Tuning a nanobody against an Acinetobacter CdiI-domain protein

The target is a CdiI immunity protein domain-containing protein from Acinetobacter. Its binding site spans helices and loops, with an aromatic patch beside an acidic, polar stretch.

Target sequence: MDTYLDKYGYLIGFFLGYLDILESNQDILNYFQKNSDEIHICIDEIAKLLNDNLLDWEIFSEEANIYFQSKTDFINFFNWLKAELIKISL

Starting nanobody: QVQLQESGGGLVQAGGSLRLSCAASGHTFSDYNMGWFRQAPGKEREFVGAIGADFGIISYADSVKDRFTISRDNAKNTVYLEMNNLKPEDTAVYYCAARSVRRRGSRNPEKYDYWGQGTQVTVSS

Structure prediction before any mutation:
Amino acid sequence: MDTYLDKYGYLIGFFLGYLDILESNQDILNYFQKNSDEIHICIDEIAKLLNDNLLDWEIFSEEANIYFQSKTDFINFFNWLKAELIKISL
Amino acid sequence: QVQLQESGGGLVQAGGSLRLSCAASGHTFSDYNMGWFRQAPGKEREFVGAIGADFGIISYADSVKDRFTISRDNAKNTVYLEMNNLKPEDTAVYYCAARSVRRRGSRNPEKYDYWGQGTQVTVSS
């Protein structure tokens, strides 16, 4: 059934814990500023996600309970998040 | 100031489909997360779904997430709610609402600053 929990367990767990992701992108950054020990695992899973040529982004989104209008928006979101977490980690 | 106007409501048989539109005018549309809510007679207003201003992130209430689709067209300052496989329990007044990207609480009606007048959706059995 769900096929991504083993590979992207941190990301799926994070977004499920933030069921109401509509709070804004700023709230996500505020979380990681206060929980900086989680940044490296998050960056690592995002990098795997973005390089996964076999990823069904719609199935991943459904498992994480976050939705996007398009694959472009999905990719843009995760590229943005990775870039911001790198900034926070420096 | 943001002014919101819903359209597309009506009477439909169970199993049918409707597409609601919400046209926004006034302030910059891209500064707002948009939400859809509904209220049946004698019940509290309930969250249906929301679409974020940034990258179009979408969230749905569990009761609708496999039947309803939210989309956003920033060029037309319009948000849509596409409702499929409608059931009698979907009968309600549907409201479009705008929440500043700086405010938290997408599922909380009190966090939304601007509301449309609502459009009636009636699903007959």

All structures here are computer models, and the effects on binding are predicted from them, not measured. Residues are numbered sequentially along each chain, without an antibody numbering scheme.

The starting binder leans on its CDR2 loop. Its Phe55 rests against target Asn76, Phe77 and Trp80, its Ile57 against target Phe68 and Phe77, and its Ile58 pairs backbone to backbone with target Tyr67. Framework residues add contacts with target Tyr67 and Gln69. In CDR3, Arg104 forms a salt bridge with target Asp27, and the Gly105 backbone hydrogen-bonds to target Glu23. Every mutation is in the binder, and each design is made from and compared with the current lead, the best design so far.

Could you check whether R107K gives the target a stronger partner than the starting design? No, the prediction is an equivalent one. Arg107 in CDR3 only grazes target Leu19 and Asp20, whereas lysine settles against Asp20 and forms a salt bridge. Both side chains are positive, which may be why the swap matters so little. Arginine stays.

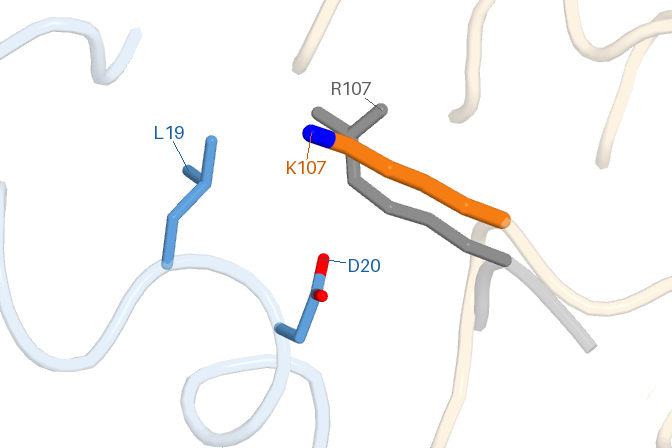
R107K near target Leu19 and Asp20, with the old side chain in gray, the new one in orange and target residues in blue. Here and below, any dashes link polar atoms that lie close in one sampled model; the discussion ignores those that don't recur across predictions.

Would you keep the design with I57H and R107M, or drop it? Drop it; predicted binding suffers badly. No reliable pose emerges, so the new contacts are unknown. Polar histidine may be a poor substitute for isoleucine against target Phe68 and Phe77, and methionine removes a positive charge near target Asp20. Either could contribute.

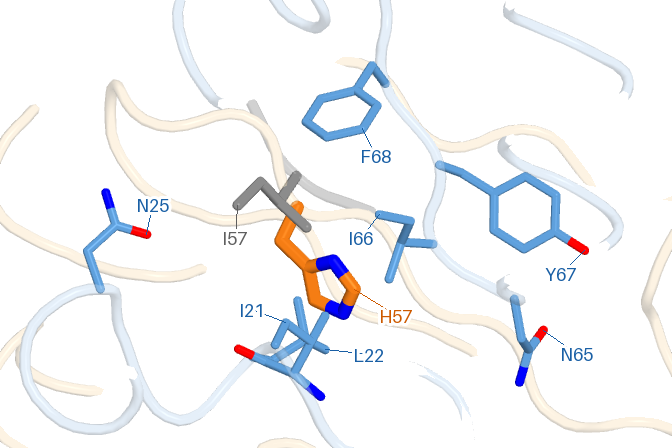
I57H, laid onto the lead's pose, with target residues including Leu22, Ile66 and Phe68.

After D54L and F55Y, how well does this nanobody bind? Probably less well than before. Binder Asp54 skims target Asn25, while Phe55 lies in the aromatic patch. The mutations remove a charge from the first and add a hydroxyl to the second, but the design cannot be placed with confidence, and the cause stays open.

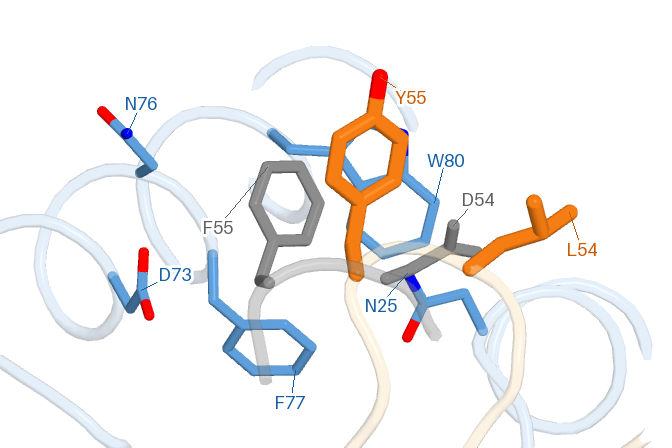
D54L and F55Y with target Asn25, Asp73, Asn76, Phe77 and Trp80.

Does N33L aid or compromise recognition of the target? Recognition is predicted to be compromised. Asn33 in CDR1 has no steady contact with the target, and the leucine design has no dependable pose, so the contacts do not explain the loss.

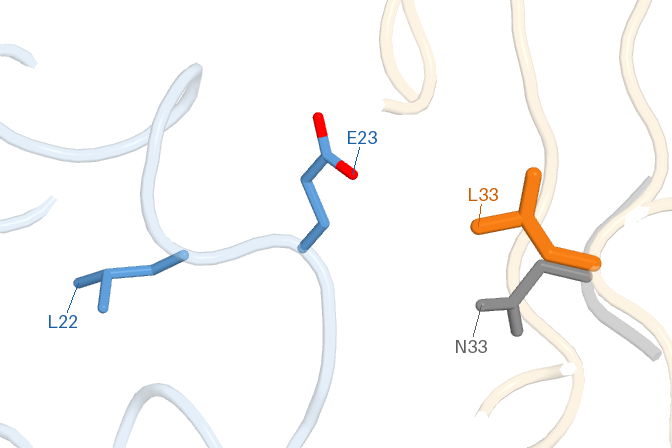
N33L with target Leu22 and Glu23.

Where does the design with G56N and K111V stand relative to the current lead? Far ahead in predicted binding, and both mutations are carried forward. Gly56 in CDR2 only brushes target Tyr67, Phe68, Gln69 and Asp73. Asparagine packs against Gln69 and Asp73, hydrogen-bonds to Asp73 and pairs its backbone with that of Gln69. An amide is a good hydrogen-bond donor for a carboxylate. Binder position 111 makes no steady contact before or after, so Asn56 is the likelier source of the gain, though neither mutation is tested alone.

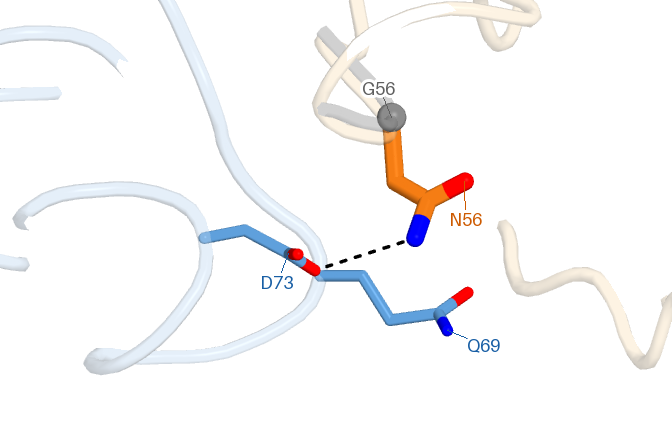
G56N with target Gln69 and Asp73.

Do F55L and R103E give the target a stronger partner than the current lead? No, a much weaker one is predicted, with no trustworthy pose. In this lead, binder Phe55 touches target Asn25, Asn76, Phe77 and Trp80, and binder Arg103 just reaches target Glu23. Leucine lacks the broad ring that suits aromatic neighbors, and glutamate brings a negative charge toward another. Both are plausible costs.

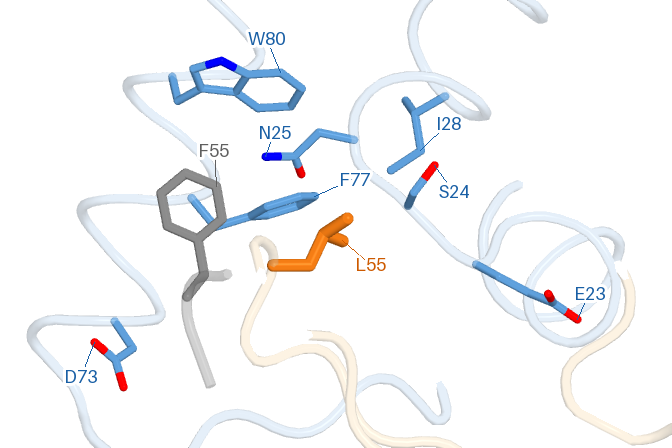
F55L with target residues including Asn25, Phe77 and Trp80.

Would you keep the G105L design or drop it? Drop it; modelled binding suffers. Binder Gly105 now lightly touches target Asp20 and Glu23, and leucine manages only a faint contact with Glu23. The added bulk finds no real packing, and it may restrict a CDR3 shape that glycine allows.

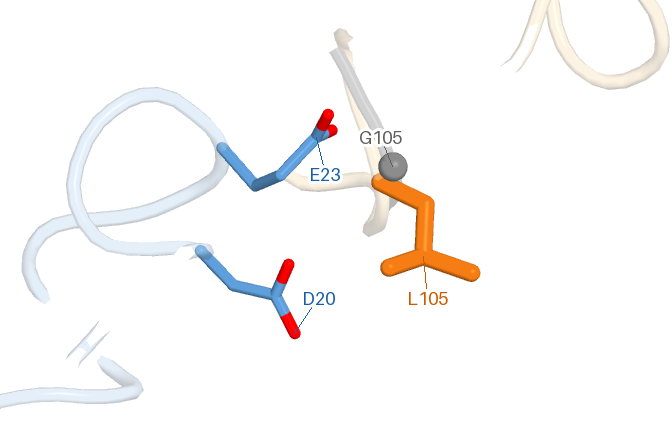
G105L with target Asp20 and Glu23.

After D54Y, how well does the nanobody bind? Probably far less well than before. In the current lead, binder Asp54 hydrogen-bonds to target Asn25, while the tyrosine design yields no convincing pose. A large ring may simply not fit where a short, charged side chain does.

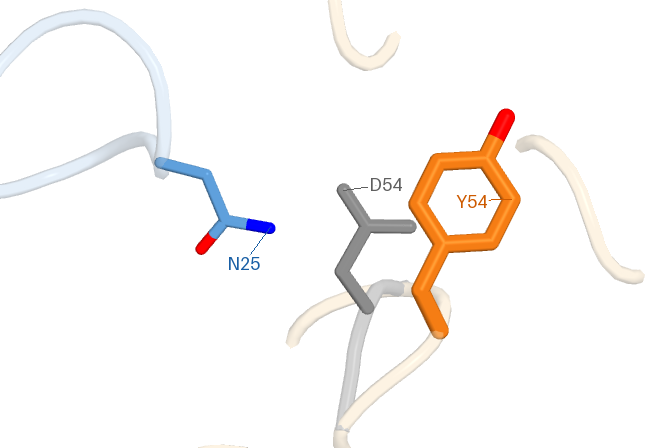
D54Y with target Asn25.

Do N33H and R103L aid or compromise recognition? They compromise it, according to the prediction. Binder position 33 loses its slight touch on target Leu22, and Leu103, like the arginine before it, only grazes target Glu23. Elsewhere, binder Arg107 gains a salt bridge with target Asp20, but binder Asn56 loses its backbone bond to target Gln69. That loss, or the missing charge near Glu23, may outweigh the gain.

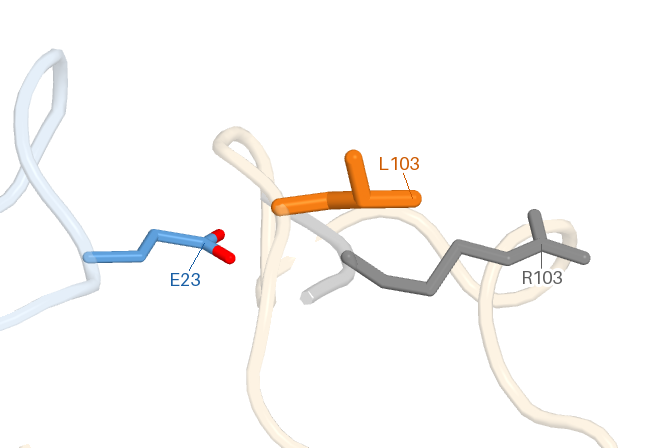
R103L with target Glu23.

Would you please tell me where D54S with I57T stands relative to the current lead? Far behind in predicted binding, and without a settled pose. The lead's Asp54 bonds to target Asn25, and its Ile57 nestles among target Leu22, Ile66, Phe68 and Phe77. Threonine would put a hydroxyl in those oily surroundings, and serine may be too short to keep the bond. The two effects cannot be separated here.

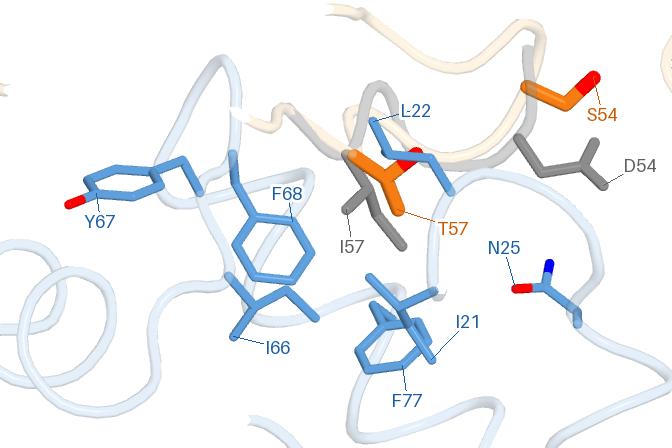
D54S and I57T, laid onto the lead's pose, with target residues including Asn25, Ile66, Phe68 and Phe77.

Could you check whether R99H gives the target a stronger partner? Yes, a stronger one is predicted, and it becomes the current lead. Arg99 in CDR3 forms a salt bridge with target Glu23, whereas histidine makes no lasting contact. Its neighbors rearrange, however: binder Arg103 takes over the bridge to Glu23 and packs against target Ser24, while binder Arg104 gives up target Asp27 and hydrogen-bonds to the backbone of target Leu19. The benefit seems indirect, perhaps because removing one arginine lets the others sit better.

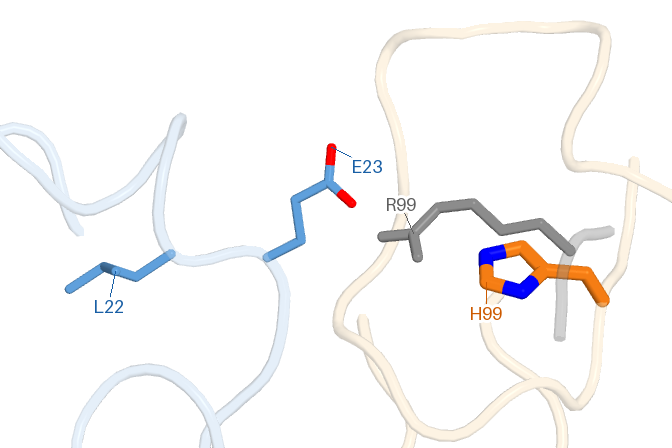
R99H with target Leu22 and Glu23.

Would you keep or drop the design with I57V and R104K? Drop it; binding is expected to suffer. Binder Val57 retains target Ile66, Phe68 and Phe77 and adds Leu22. The larger change is at binder Arg104, which hydrogen-bonds to target Asn25 and to the backbones of Leu19, Leu22, Glu23 and Ser24; lysine merely rests against Glu23 and Asp27. Binder Arg103 also loses its contacts, though Asp54 regains its bond to target Asn25. Arginine's branched tip probably supports a network that lysine cannot, but valine may share the blame.

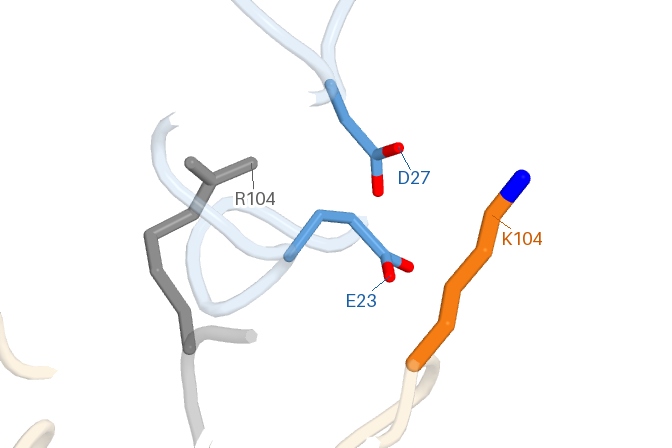
R104K with target Glu23 and Asp27, the old binder laid onto the new pose.

After F55Y and R103I, how well does the nanobody bind? Probably much less well. Binder Tyr55 keeps the same target partners, Asn76, Phe77 and Trp80. Binder Ile103 lies against target Ser24 and Asn25 but cannot bridge to Glu23, and binder Arg104 loses its bonds to Asn25 and the Ser24 backbone. The thinner polar network is a likely cost, and the tyrosine hydroxyl may be another.

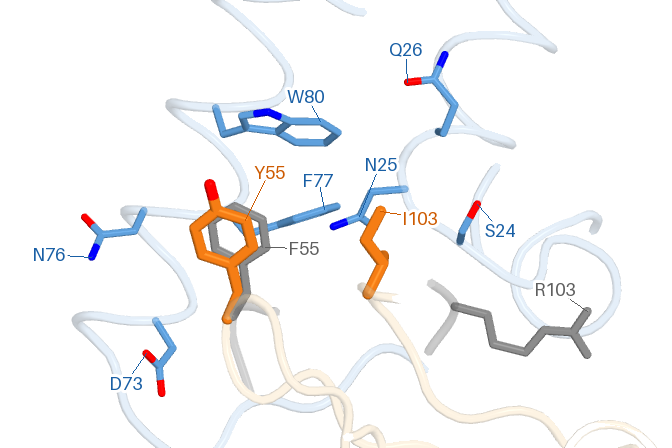
F55Y and R103I with target residues including Ser24, Asn25, Phe77 and Trp80.

Does I57M aid or compromise recognition? Predicted recognition is severely compromised. Binder Ile57 fits against target Ile66, Phe68 and Phe77, and with methionine no reliable pose is found. Since methionine is also hydrophobic, this lone mutation suggests that shape matters, with a compact, branched side chain preferred to a long, flexible one.

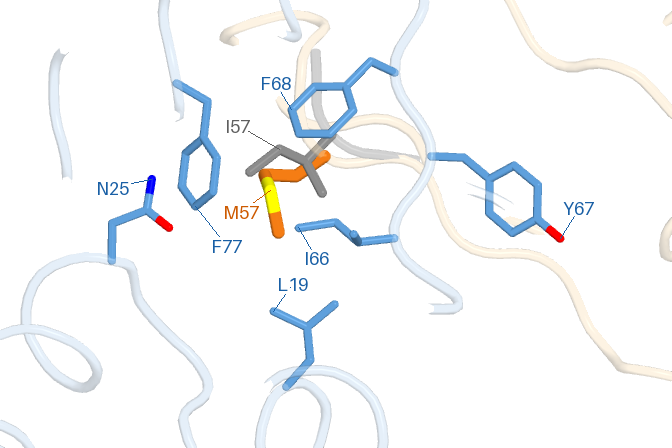
I57M, laid onto the lead's pose, with target residues including Ile66, Phe68 and Phe77.

Where does F55Y with N56G stand relative to the current lead? Far behind in computed binding. Binder Tyr55 again holds the same contacts as phenylalanine. Returning position 56 to glycine removes the hydrogen bonds to target Gln69 and Asp73, leaving only glancing contacts, and binder Arg103 slips off target Ser24. This fits an important role for Asn56, although every design containing Tyr55 also falls behind.

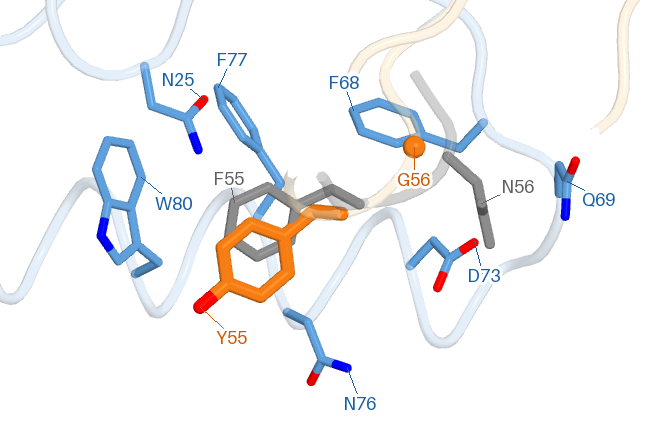
F55Y and N56G with target residues including Gln69, Asp73, Phe77 and Trp80.

Does I51M give the target a stronger partner than the current lead? No, a roughly equivalent one is predicted, so the lead stands. Ile51 in CDR2 hardly reaches target Gln69, and methionine packs against it. Meanwhile, binder Ile58 loses its packing with Gln69, and binder Arg104 its packing with target Glu23, so gains and losses may cancel.

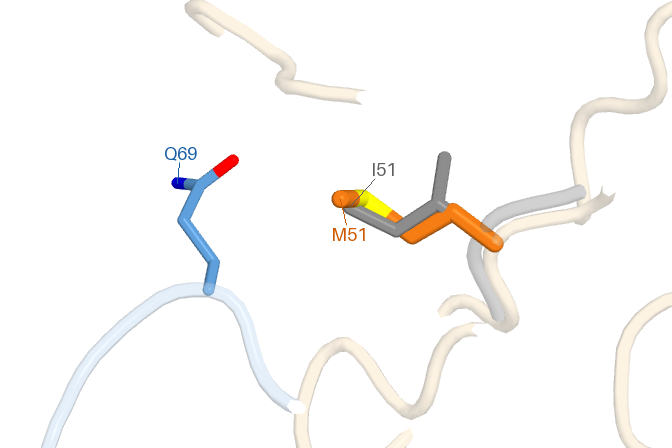
I51M with target Gln69.

Would you keep or drop the design with I57L and R107F? Drop it; predicted binding falls sharply. Binder Leu57 still meets target Ile66, Phe68 and Phe77, and binder Phe55 now reaches Phe68 too. But the lead's Arg107 forms a salt bridge with target Asp20, which phenylalanine scarcely touches. Binder Arg103 also leaves target Ser24, and Arg104 loses its bond to target Asn25. The lost charge may loosen CDR3, though leucine's different branching could matter as well.

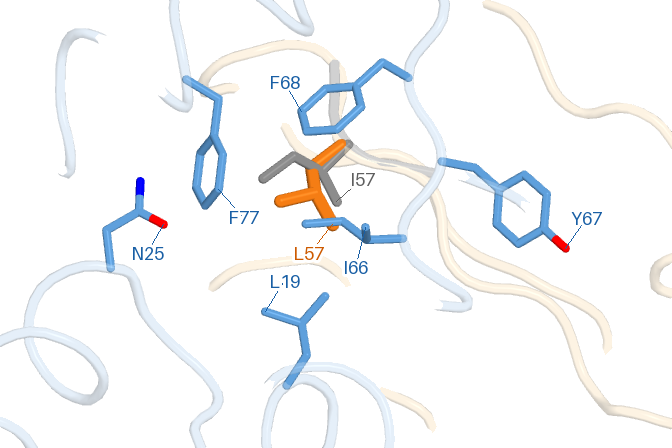
I57L with target residues including Ile66, Phe68 and Phe77.

After R103Y, how well does the nanobody bind? Probably less well than before. Tyrosine stays against target Glu23 and Ser24 but cannot reproduce arginine's salt bridge to Glu23. With no other mutation present, this suggests that the position needs positive charge as well as bulk.

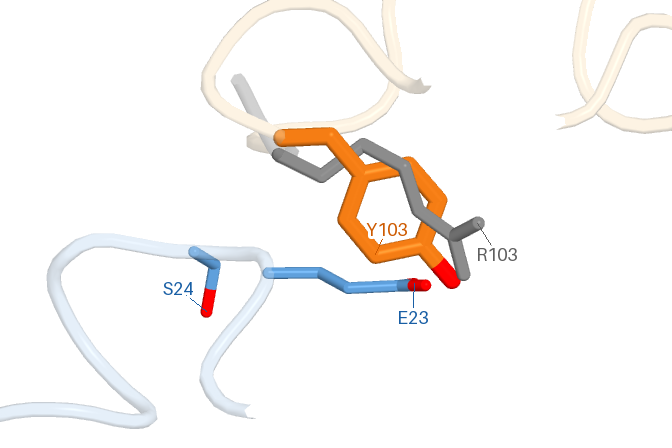
R103Y with target Glu23 and Ser24.

The best design overall carries G56N, R99H and K111V. It is predicted to bind far better than the starting nanobody, and its interface is modelled with confidence.

Final sequence: QVQLQESGGGLVQAGGSLRLSCAASGHTFSDYNMGWFRQAPGKEREFVGAIGADFNIISYADSVKDRFTISRDNAKNTVYLEMNNLKPEDTAVYYCAAHSVRRRGSRNPEVYDYWGQGTQVTVSS

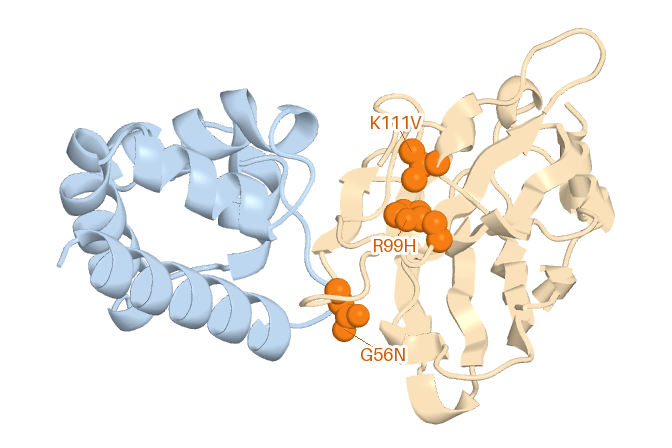
The final complex, with the target in pale blue, the binder in pale orange and the side chains of G56N, R99H and K111V as orange spheres.

What does this target want from a binder? At the aromatic patch, the predictions favor binder Phe55 against target Phe77 and Trp80, and Ile57 against target Ile66, Phe68 and Phe77. Between them, they favor an asparagine at 56 that bonds to target Gln69 and Asp73, alongside the backbone pairing of binder Ile58 with target Tyr67. At the acidic stretch, they favor well-placed CDR3 arginines: Arg103 for target Glu23, Arg107 for target Asp20, where lysine does about as well in the starting design, and Arg104 for the target backbone between Leu19 and Ser24. More positive charge is not always better, since histidine is preferred to arginine at 99.

The predictions argue against methionine at binder position 57, tyrosine at 54 or 103, and leucine at 33 or 105. Other replacements of Phe55, Asn56, Ile57 and Arg104, and uncharged residues at 107, also look risky, though that evidence comes only from paired mutations.